The target is a bacterial Mosc domain-containing protein.

Target sequence: MHSSSGQIIQINISDGGTPKRPISEAQITPDGLIGDRQRNLKYHGGPERAVCLWSAEIIQTLQNEGHRIEAGSAGENITVAGLVWEQLVPDVQLQLGDTVRLLITDYAAPCRHISRYFSDRRYSRINQKHHPGISRLYARVLAPGTISVGNNVRIV

Starting minibinder: MSREERIEALKELKKELKEAYRRVAAEEARRGGEDPELKRLMEAIAKMQSRALLEIVQLGGPEEAQDFQREYNR

Co-folded model of the target and the binder:
Amino acid sequence: MHSSSGQIIQINISDGGTPKRPISEAQITPDGLIGDRQRNLKYHGGPERAVCLWSAEIIQTLQNEGHRIEAGSAGENITVAGLVWEQLVPDVQLQLGDTVRLLITDYAAPCRHISRYFSDRRYSRINQKHHPGISRLYARVLAPGTISVGNNVRIV
Amino acid sequence: MSREERIEALKELKKELKEAYRRVAAEEARRGGEDPELKRLMEAIAKMQSRALLEIVQLGGPEEAQDFQREYNR
């Protein structure tokens, strides 16, 4: 019903790789979250994949299925609750808090490095092609700023 | 109820919702795995679990919630 508005429940960063660890707030730039490192920016980052988002509800469903996965495990930067994830497709824009604006650019294909979080090792469980509406999302930063856990997330 | 008591109640609720999910999933499987009403109920339970987690984060902070989730998921 009011599925166009949600909240940031966790912000995750790492020194490279997975899992990412929680922080309470972050500065968002066109290159991503300050403090977050990616293994190889030429191949795994860049402005079109500056921020990775995922659904708390999808993570919860995976946990209920028996997978040992939690917010940050798959490498998403921003874990969001309260949105209907199927509505978030490329070209959709999100407002995070008062200042940050994101443009969804693509689905984030899973790779074998996260297979350990799945009880059957089948990370294709979150591949958009096989399970539409479940995938993590990459986004470009349209307007930078600071986000905090608890900030509103709305579809613009 | 104190903030700490509310956090503990939400943690307990989240654990109870996991058991409820398991029971509904078992019934859905017994019916052949294609019962849309039971699937919708499973989705509703997962939403309640994520709402409880969000409230734990808001009351106790993200580190408290993350520590709980590690124990909750083993």
């Amino acid at each position: 019903m009011h599925s166009s508005s949600g909240q940031i429940i966790q912000i995750n960063i790492s020194d490279g790789g997975t899992p990412k660890r929680p922080i309470s707030e972050a500065q968002i730039t066109p290159d991503g979250l300050i403090g977050d490192r990616q293994r190889n920016l030429k191949y795994h980052g860049g402005p079109e994949r500056a921020v990775c988002l995922w659904s708390a509800e999808i993570i919860q469903t995976l946990q209920n299925e028996g997978h040992r996965i939690e917010a940050g495990s798959a490498g998403e930067n921003i874990t969001v609750a309260g949105l209907v994830w199927e509505q978030l497709v490329p070209d959709v824009q999100l407002q995070l808090g008062d200042t940050v604006r994101l443009l969804i650019t693509d689905y984030a294909a899973p790779c074998r490095h996260i297979s350990r979080y799945f009880s059957d090792r089948r990370y294709s469980r979150i591949n958009q092609k096989h399970h539409p509406g479940i995938s993590r999302l990459y986004a470009r930063v349209l307007a930078p700023g600071t986000i905090s856990v608890g900030n509103n997330v709305r579809i613009v | 109820m104190s903030r700490e008591e509310r956090i503990e109640a939400l943690k307990e609720l989240k654990k109870e919702l996991k058991e409820a999910y398991r029971r509904v999933a078992a019934e859905e499987a017994r019916r052949g795995g294609e019962d849309p009403e039971l699937k919708r109920l499973m989705e509703a339970i997962a939403k309640m679990q994520s709402r409880a987690l969000l409230e734990i984060v808001q009351l106790g902070g993200p580190e408290e919630a993350q520590d709980f989730q590690r124990e909750y998921n083993r």

All structures, and all verdicts on whether an edit raises, lowers or preserves binding, are computed rather than measured.

What is the expected binding outcome of the binder edits Q49S, L53A, V57I and R70N?

Result: Probably much weaker binding than the parent sequence, meaning the best design so far. No reliable pose emerges. On helix 2, the binder's Q49 rests against target Q60 and hydrogen-bonds to target N64, a reach serine may lack. The other edits alter light contacts with target I9, V149 and E70, and could share the blame.

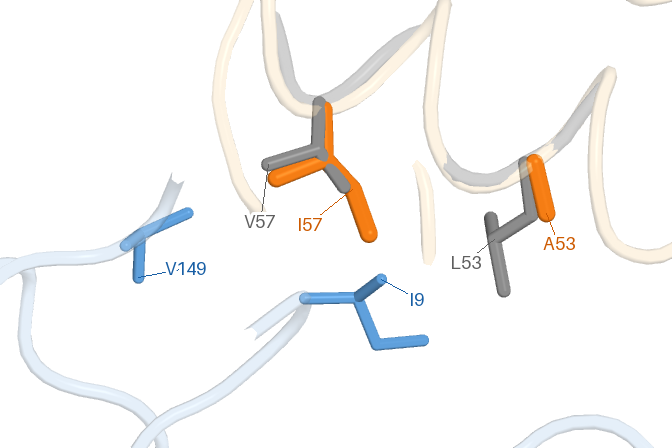
V57I and L53A on the parent's pose near target I9 and V149, with old side chains gray, new ones orange and target residues blue. The close-ups each come from a single predicted structure, whose polar contacts are dashed; only those that persist from model to model count as bonds in the text.

Would you expect Q69F to destabilise the complex?

Result: Yes, it is likely destabilised. On helix 3, glutamine grazes target Q63 and E70, while phenylalanine settles against target A71. The binder shifts and gains contacts, but its S50 loses a hydrogen bond to target E57 and its L54 leaves target Q7, which may outweigh the gains.

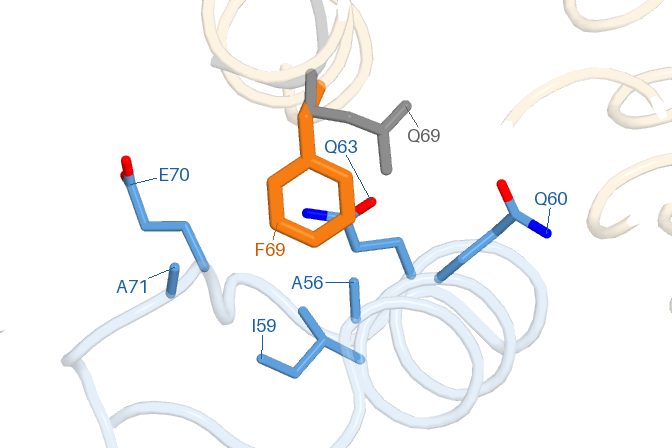
Q69F in the candidate's pose, near target Q63, E70 and A71.

Is a colleague right that E19A with Q58A binds more poorly than the parent sequence?

Result: No, predicted binding is comparable, and the parent stays. The binder's E19 has no lasting target contact and its Q58 only brushes target Q7, so both side chains seem dispensable.

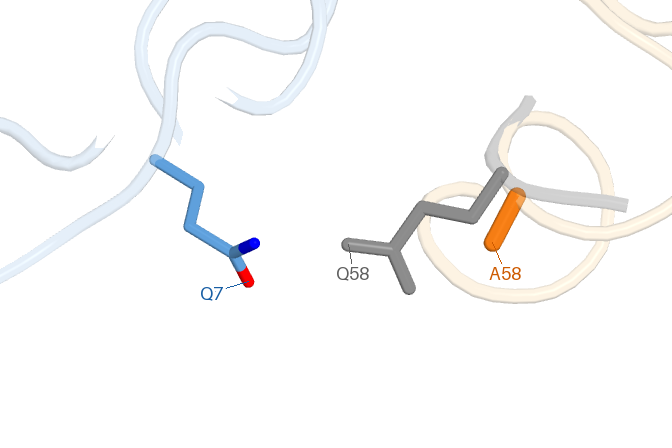
Q58A beside target Q7.

Is Q69R a gain-of-affinity edit?

Result: No, predicted affinity falls sharply, with no dependable pose. Arginine might seem a good partner for nearby target E70, and the original glutamine's faint contacts don't explain the loss.

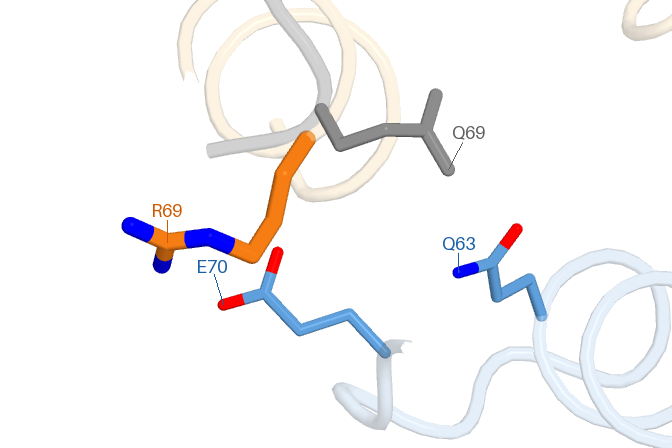
Q69R on the parent's pose, with target Q63 and E70.

Does Q58F strengthen the binder's hold?

Result: No, modelled binding gets weaker. The binder sits differently, with position 58 moving from the edge of target Q7 onto target Q60. An exposed aromatic ring may encourage a competing arrangement.

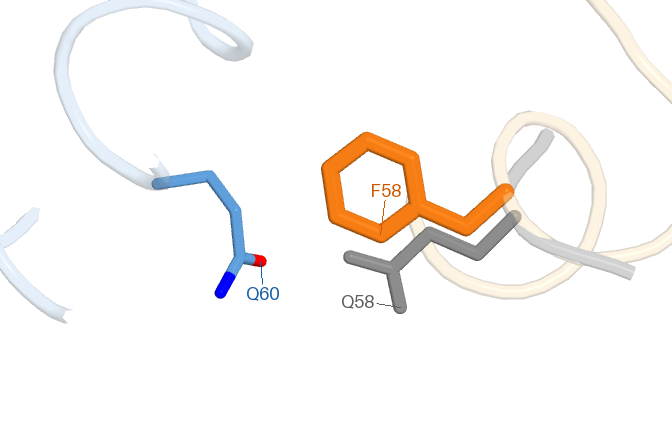
Q58F in the candidate's pose, with target Q60.

Are K14N, A46S, Q49N and P62L together deleterious to binding?

Result: Yes, they are predicted to be. In the parent, K14, A46 and Q49 all engage target Q60, and P62 lies against target V149. The candidate adopts another pose, with its S46 on target P22 and its N14 and L62 lacking steady contacts. No single edit can be blamed.

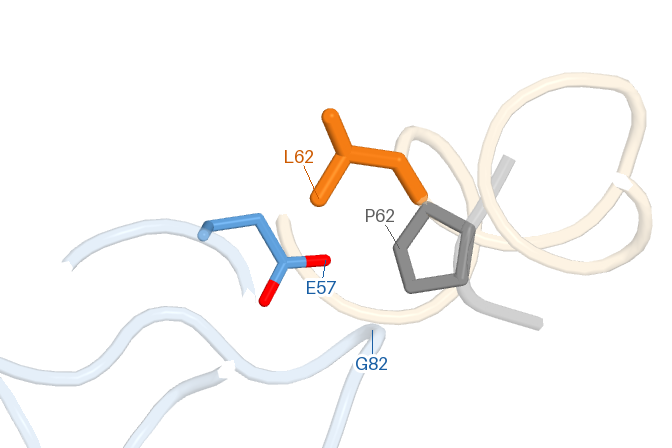
P62L in the candidate's pose, with target E57 and G82.

What should we expect from Q66P with N73F?

Result: Probably diminished binding, and the pose is uncertain. The binder's Q66 hydrogen-bonds to target Q10 and leans on target P22, while its N73 meets target Q63. Proline cannot make that bond and can strain a helix, though the bulky phenylalanine may also matter.

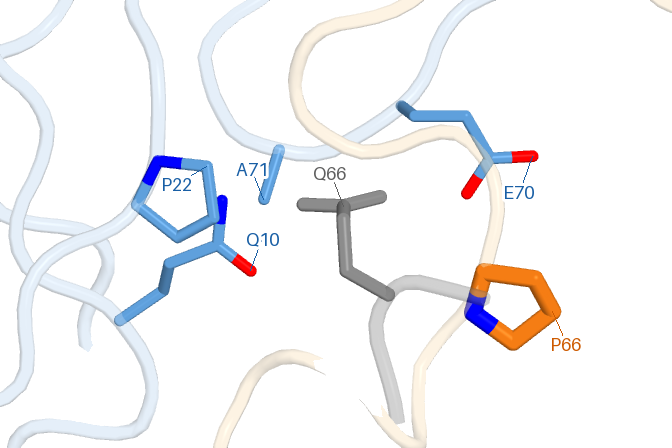
Q66P with target Q10, P22, E70 and A71.

Would K47R with E71R destabilise the complex?

Result: No, stability likely stays the same, and neither edit is kept. Arginine at 47 makes fuller contact with target E57 than lysine does, but offers the same charge. Binder position 71 has no stable contact either way.

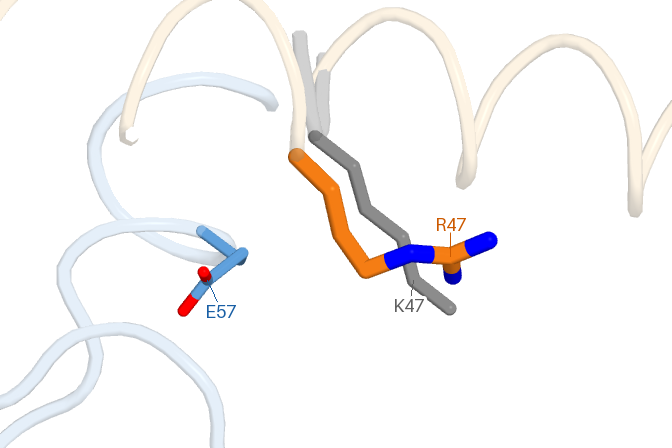
K47R beside target E57.

Is it true, as a colleague thinks, that combining A46Y, K47R, Q58T and N73W weakens binding?

Result: Yes, predicted binding is far poorer, without a convincing pose. The binder's small A46 sits against target Q60 and its N73 against target Q63, so large rings may crowd these sites. K47R, tolerated earlier, is a less likely cause.

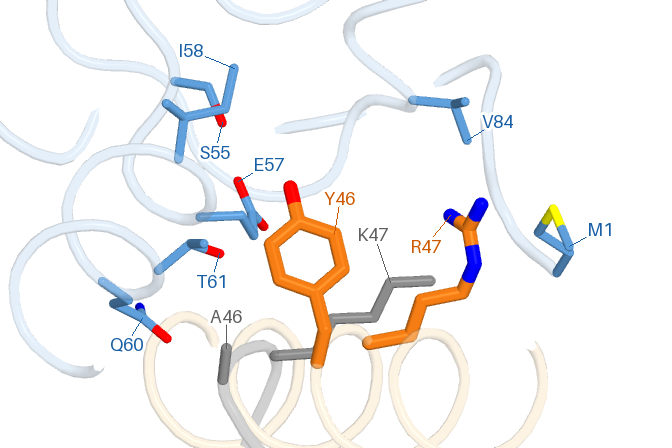
A46Y and K47R near target E57, Q60 and T61.

Does K18R with S50A bring a gain in affinity?

Result: Yes, predicted affinity improves, and both edits enter the parent sequence. Alanine at 50 gives up serine's hydrogen bond to target E57 but still nestles against target A56 and E57, and it generally favours a helix. Binder position 18 still only skims target N64, while the binder's R22 gains a hydrogen bond to that residue's backbone. Either edit could be responsible.

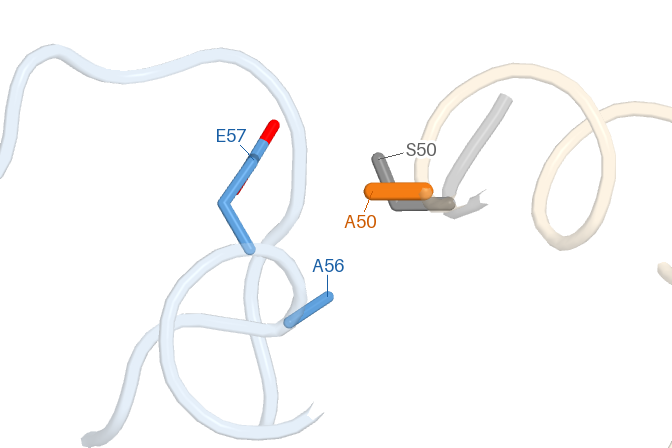
S50A with target A56 and E57.

Do Q49N and V57M tighten the binder's grip?

Result: No, modelled binding gets much weaker, and no clear pose forms. The parent's Q49 now hydrogen-bonds to both target Q60 and N64, and asparagine, one carbon shorter, may not span them. Methionine also adds length where valine lightly meets target I9 and V149.

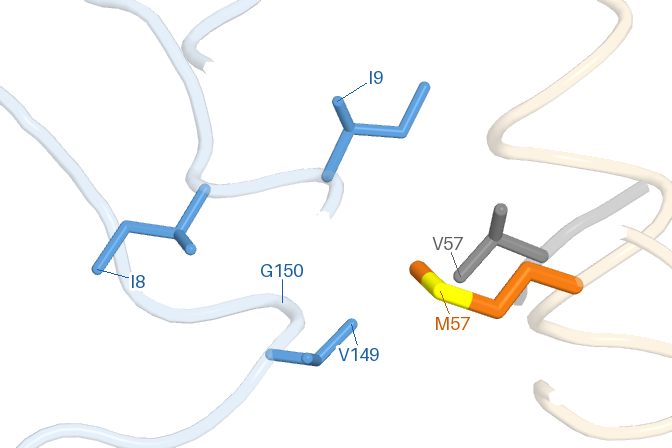
V57M near target I9 and V149.

Is L54I deleterious to binding?

Result: Yes, the prediction is unfavourable. Leucine lies across target Q7 and I9, whereas isoleucine contacts target A81. The binder's V57 and P62 gain contacts, but its A50 loses target A56. Both side chains are hydrophobic and equal in size, so shape probably matters here.

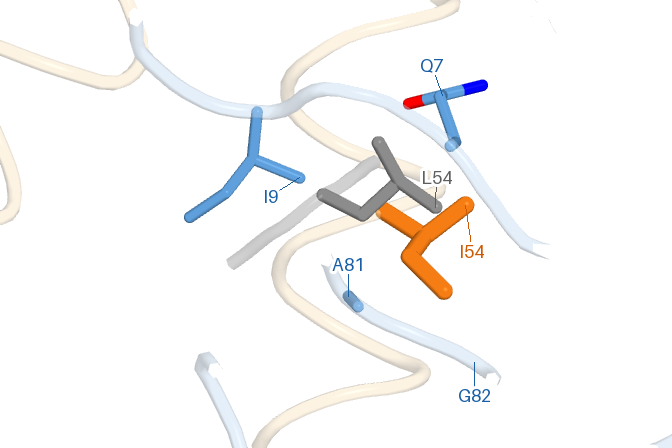
L54I with target Q7, I9, A81 and G82.

What is the likely outcome of K47Y with Q49H?

Result: Probably greatly diminished binding, with no trustworthy pose. Tyrosine removes a positive charge beside target E57, and histidine's rigid ring may not reproduce glutamine's bonds to target Q60 and N64.

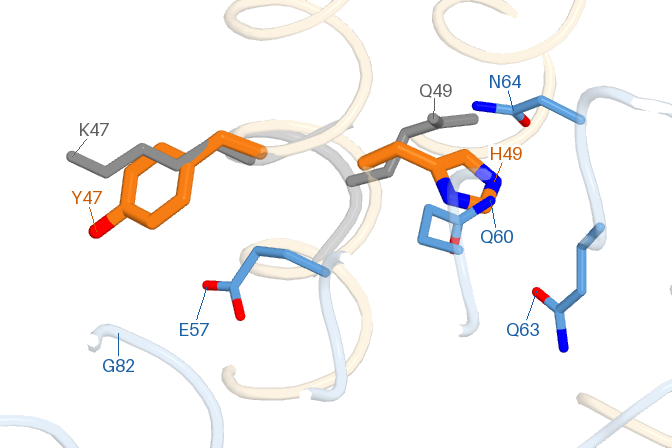
K47Y and Q49H on the parent's pose, near target E57, Q60 and N64.

Would you expect Q49L, L54R, Q58V and Y72F to destabilise the complex?

Result: Yes, it is likely severely destabilised, and the binder cannot be placed reliably. Q49L and Y72F remove groups that hydrogen-bond to target Q60, while L54R puts a charge beside the target's hydrophobic I9. Any of these could be costly.

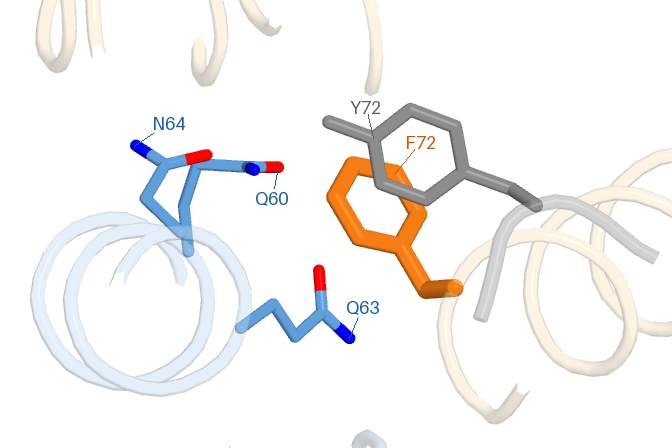
Y72F on the parent's pose, with target Q60, Q63 and N64.

Would a colleague be right to expect poorer binding from Q49V, L53E, Q69N and R70K?

Result: Yes, predicted binding is far poorer and the pose unresolved. Valine cannot make glutamine's side-chain bonds to target Q60 and N64, and glutamate brings a charge near target I9. The other two edits are milder swaps at glancing contacts with target Q63 and E70.

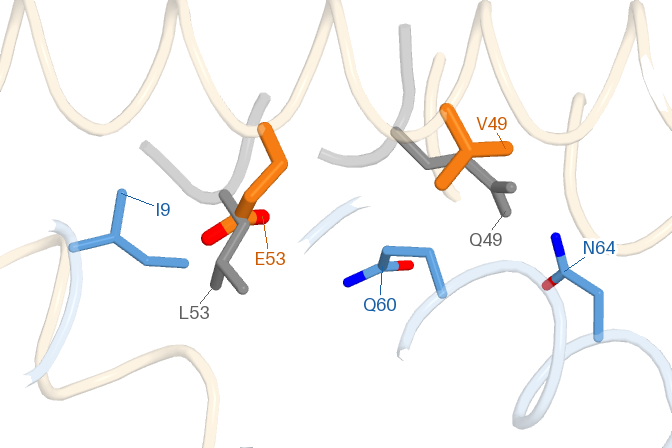
L53E and Q49V with target I9, Q60 and N64.

Is K14N a gain-of-affinity edit?

Result: Yes, predicted affinity improves greatly, and the edit joins the parent sequence. Asparagine keeps lysine's hydrogen bond to target Q60. One turn along helix 1, the binder's R18 now rests on target Q63 and hydrogen-bonds to target Q63 and N64. A shorter, uncharged neighbour may let that arginine settle. The earlier candidate containing K14N lacked R18 and carried three other edits.

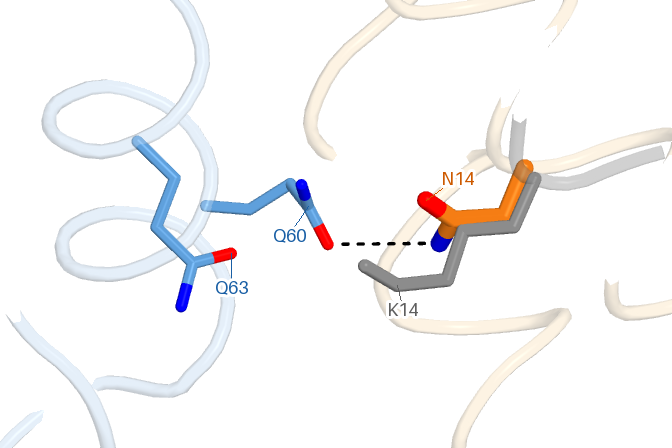
K14N with target Q60 and Q63.

Do A46V, Q66P, Q69F and Y72G strengthen the binder's hold?

Result: Yes, modelled binding strengthens, and all four are kept. Valine at 46 turns light contacts into packing against target E57 and T61, and proline at 66 retains contact with target Q10 and P22. At 69, a glutamine bonded to target Q63 gives way to a ring nestled among target I9, A56, I59, E70 and A71, with the binder's backbone now bonding to that Q63. Target Q60 loses its bond to the binder's N14 but gains bonds to the binder's backbone at 49 and 50.

Both Q69F and Q66P appeared in losing candidates, so context seems to matter. Removing the tyrosine at 72, which had no steady contact, may make room for the new fit, but no candidate tests that alone.

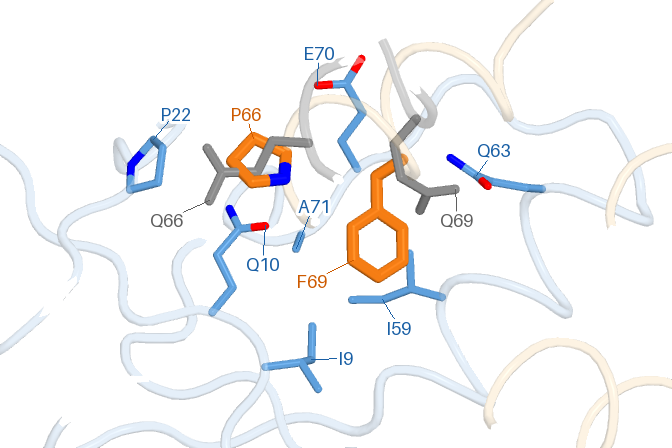
Q69F and Q66P near target I9, Q10, P22, I59, Q63 and A71.

The best design carries K14N, K18R, A46V, S50A, Q66P, Q69F and Y72G, and is predicted to bind far better than the start, with a confidently modelled interface.

Final sequence: MSREERIEALKELNKELREAYRRVAAEEARRGGEDPELKRLMEAIVKMQARALLEIVQLGGPEEAPDFFREGNR

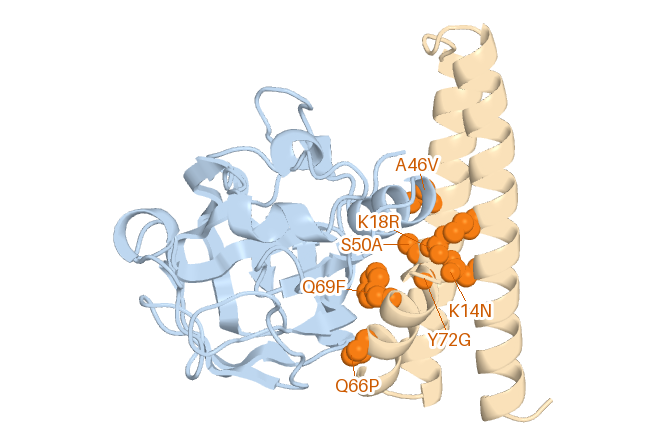
The final complex, with the target pale blue, the binder pale orange and side chains that differ from the start as orange spheres.

Against this target, the predictions favour hydrogen-bonding partners for the helix bearing target Q60, Q63 and N64. The binder supplies Q49, R18 and R22, with asparagine preferred over lysine at 14 when R18 is present. Every candidate that replaces Q49 fares worse, although none changes it alone. The binder's N73 adds bonds to target Q63 and E70.

They also favour nonpolar side chains around target I9: L53, leucine rather than isoleucine at 54, and F69 when accompanied by V46, P66 and G72. The binder's compact V46 and A50 fit beside target E57, while its P62 and P66 cover target V149 and P22 respectively. The changes to avoid are arginine at 69, phenylalanine at 58 and, less certainly because they come in combinations, charges at 53 or 54 and large rings at 46 or 73.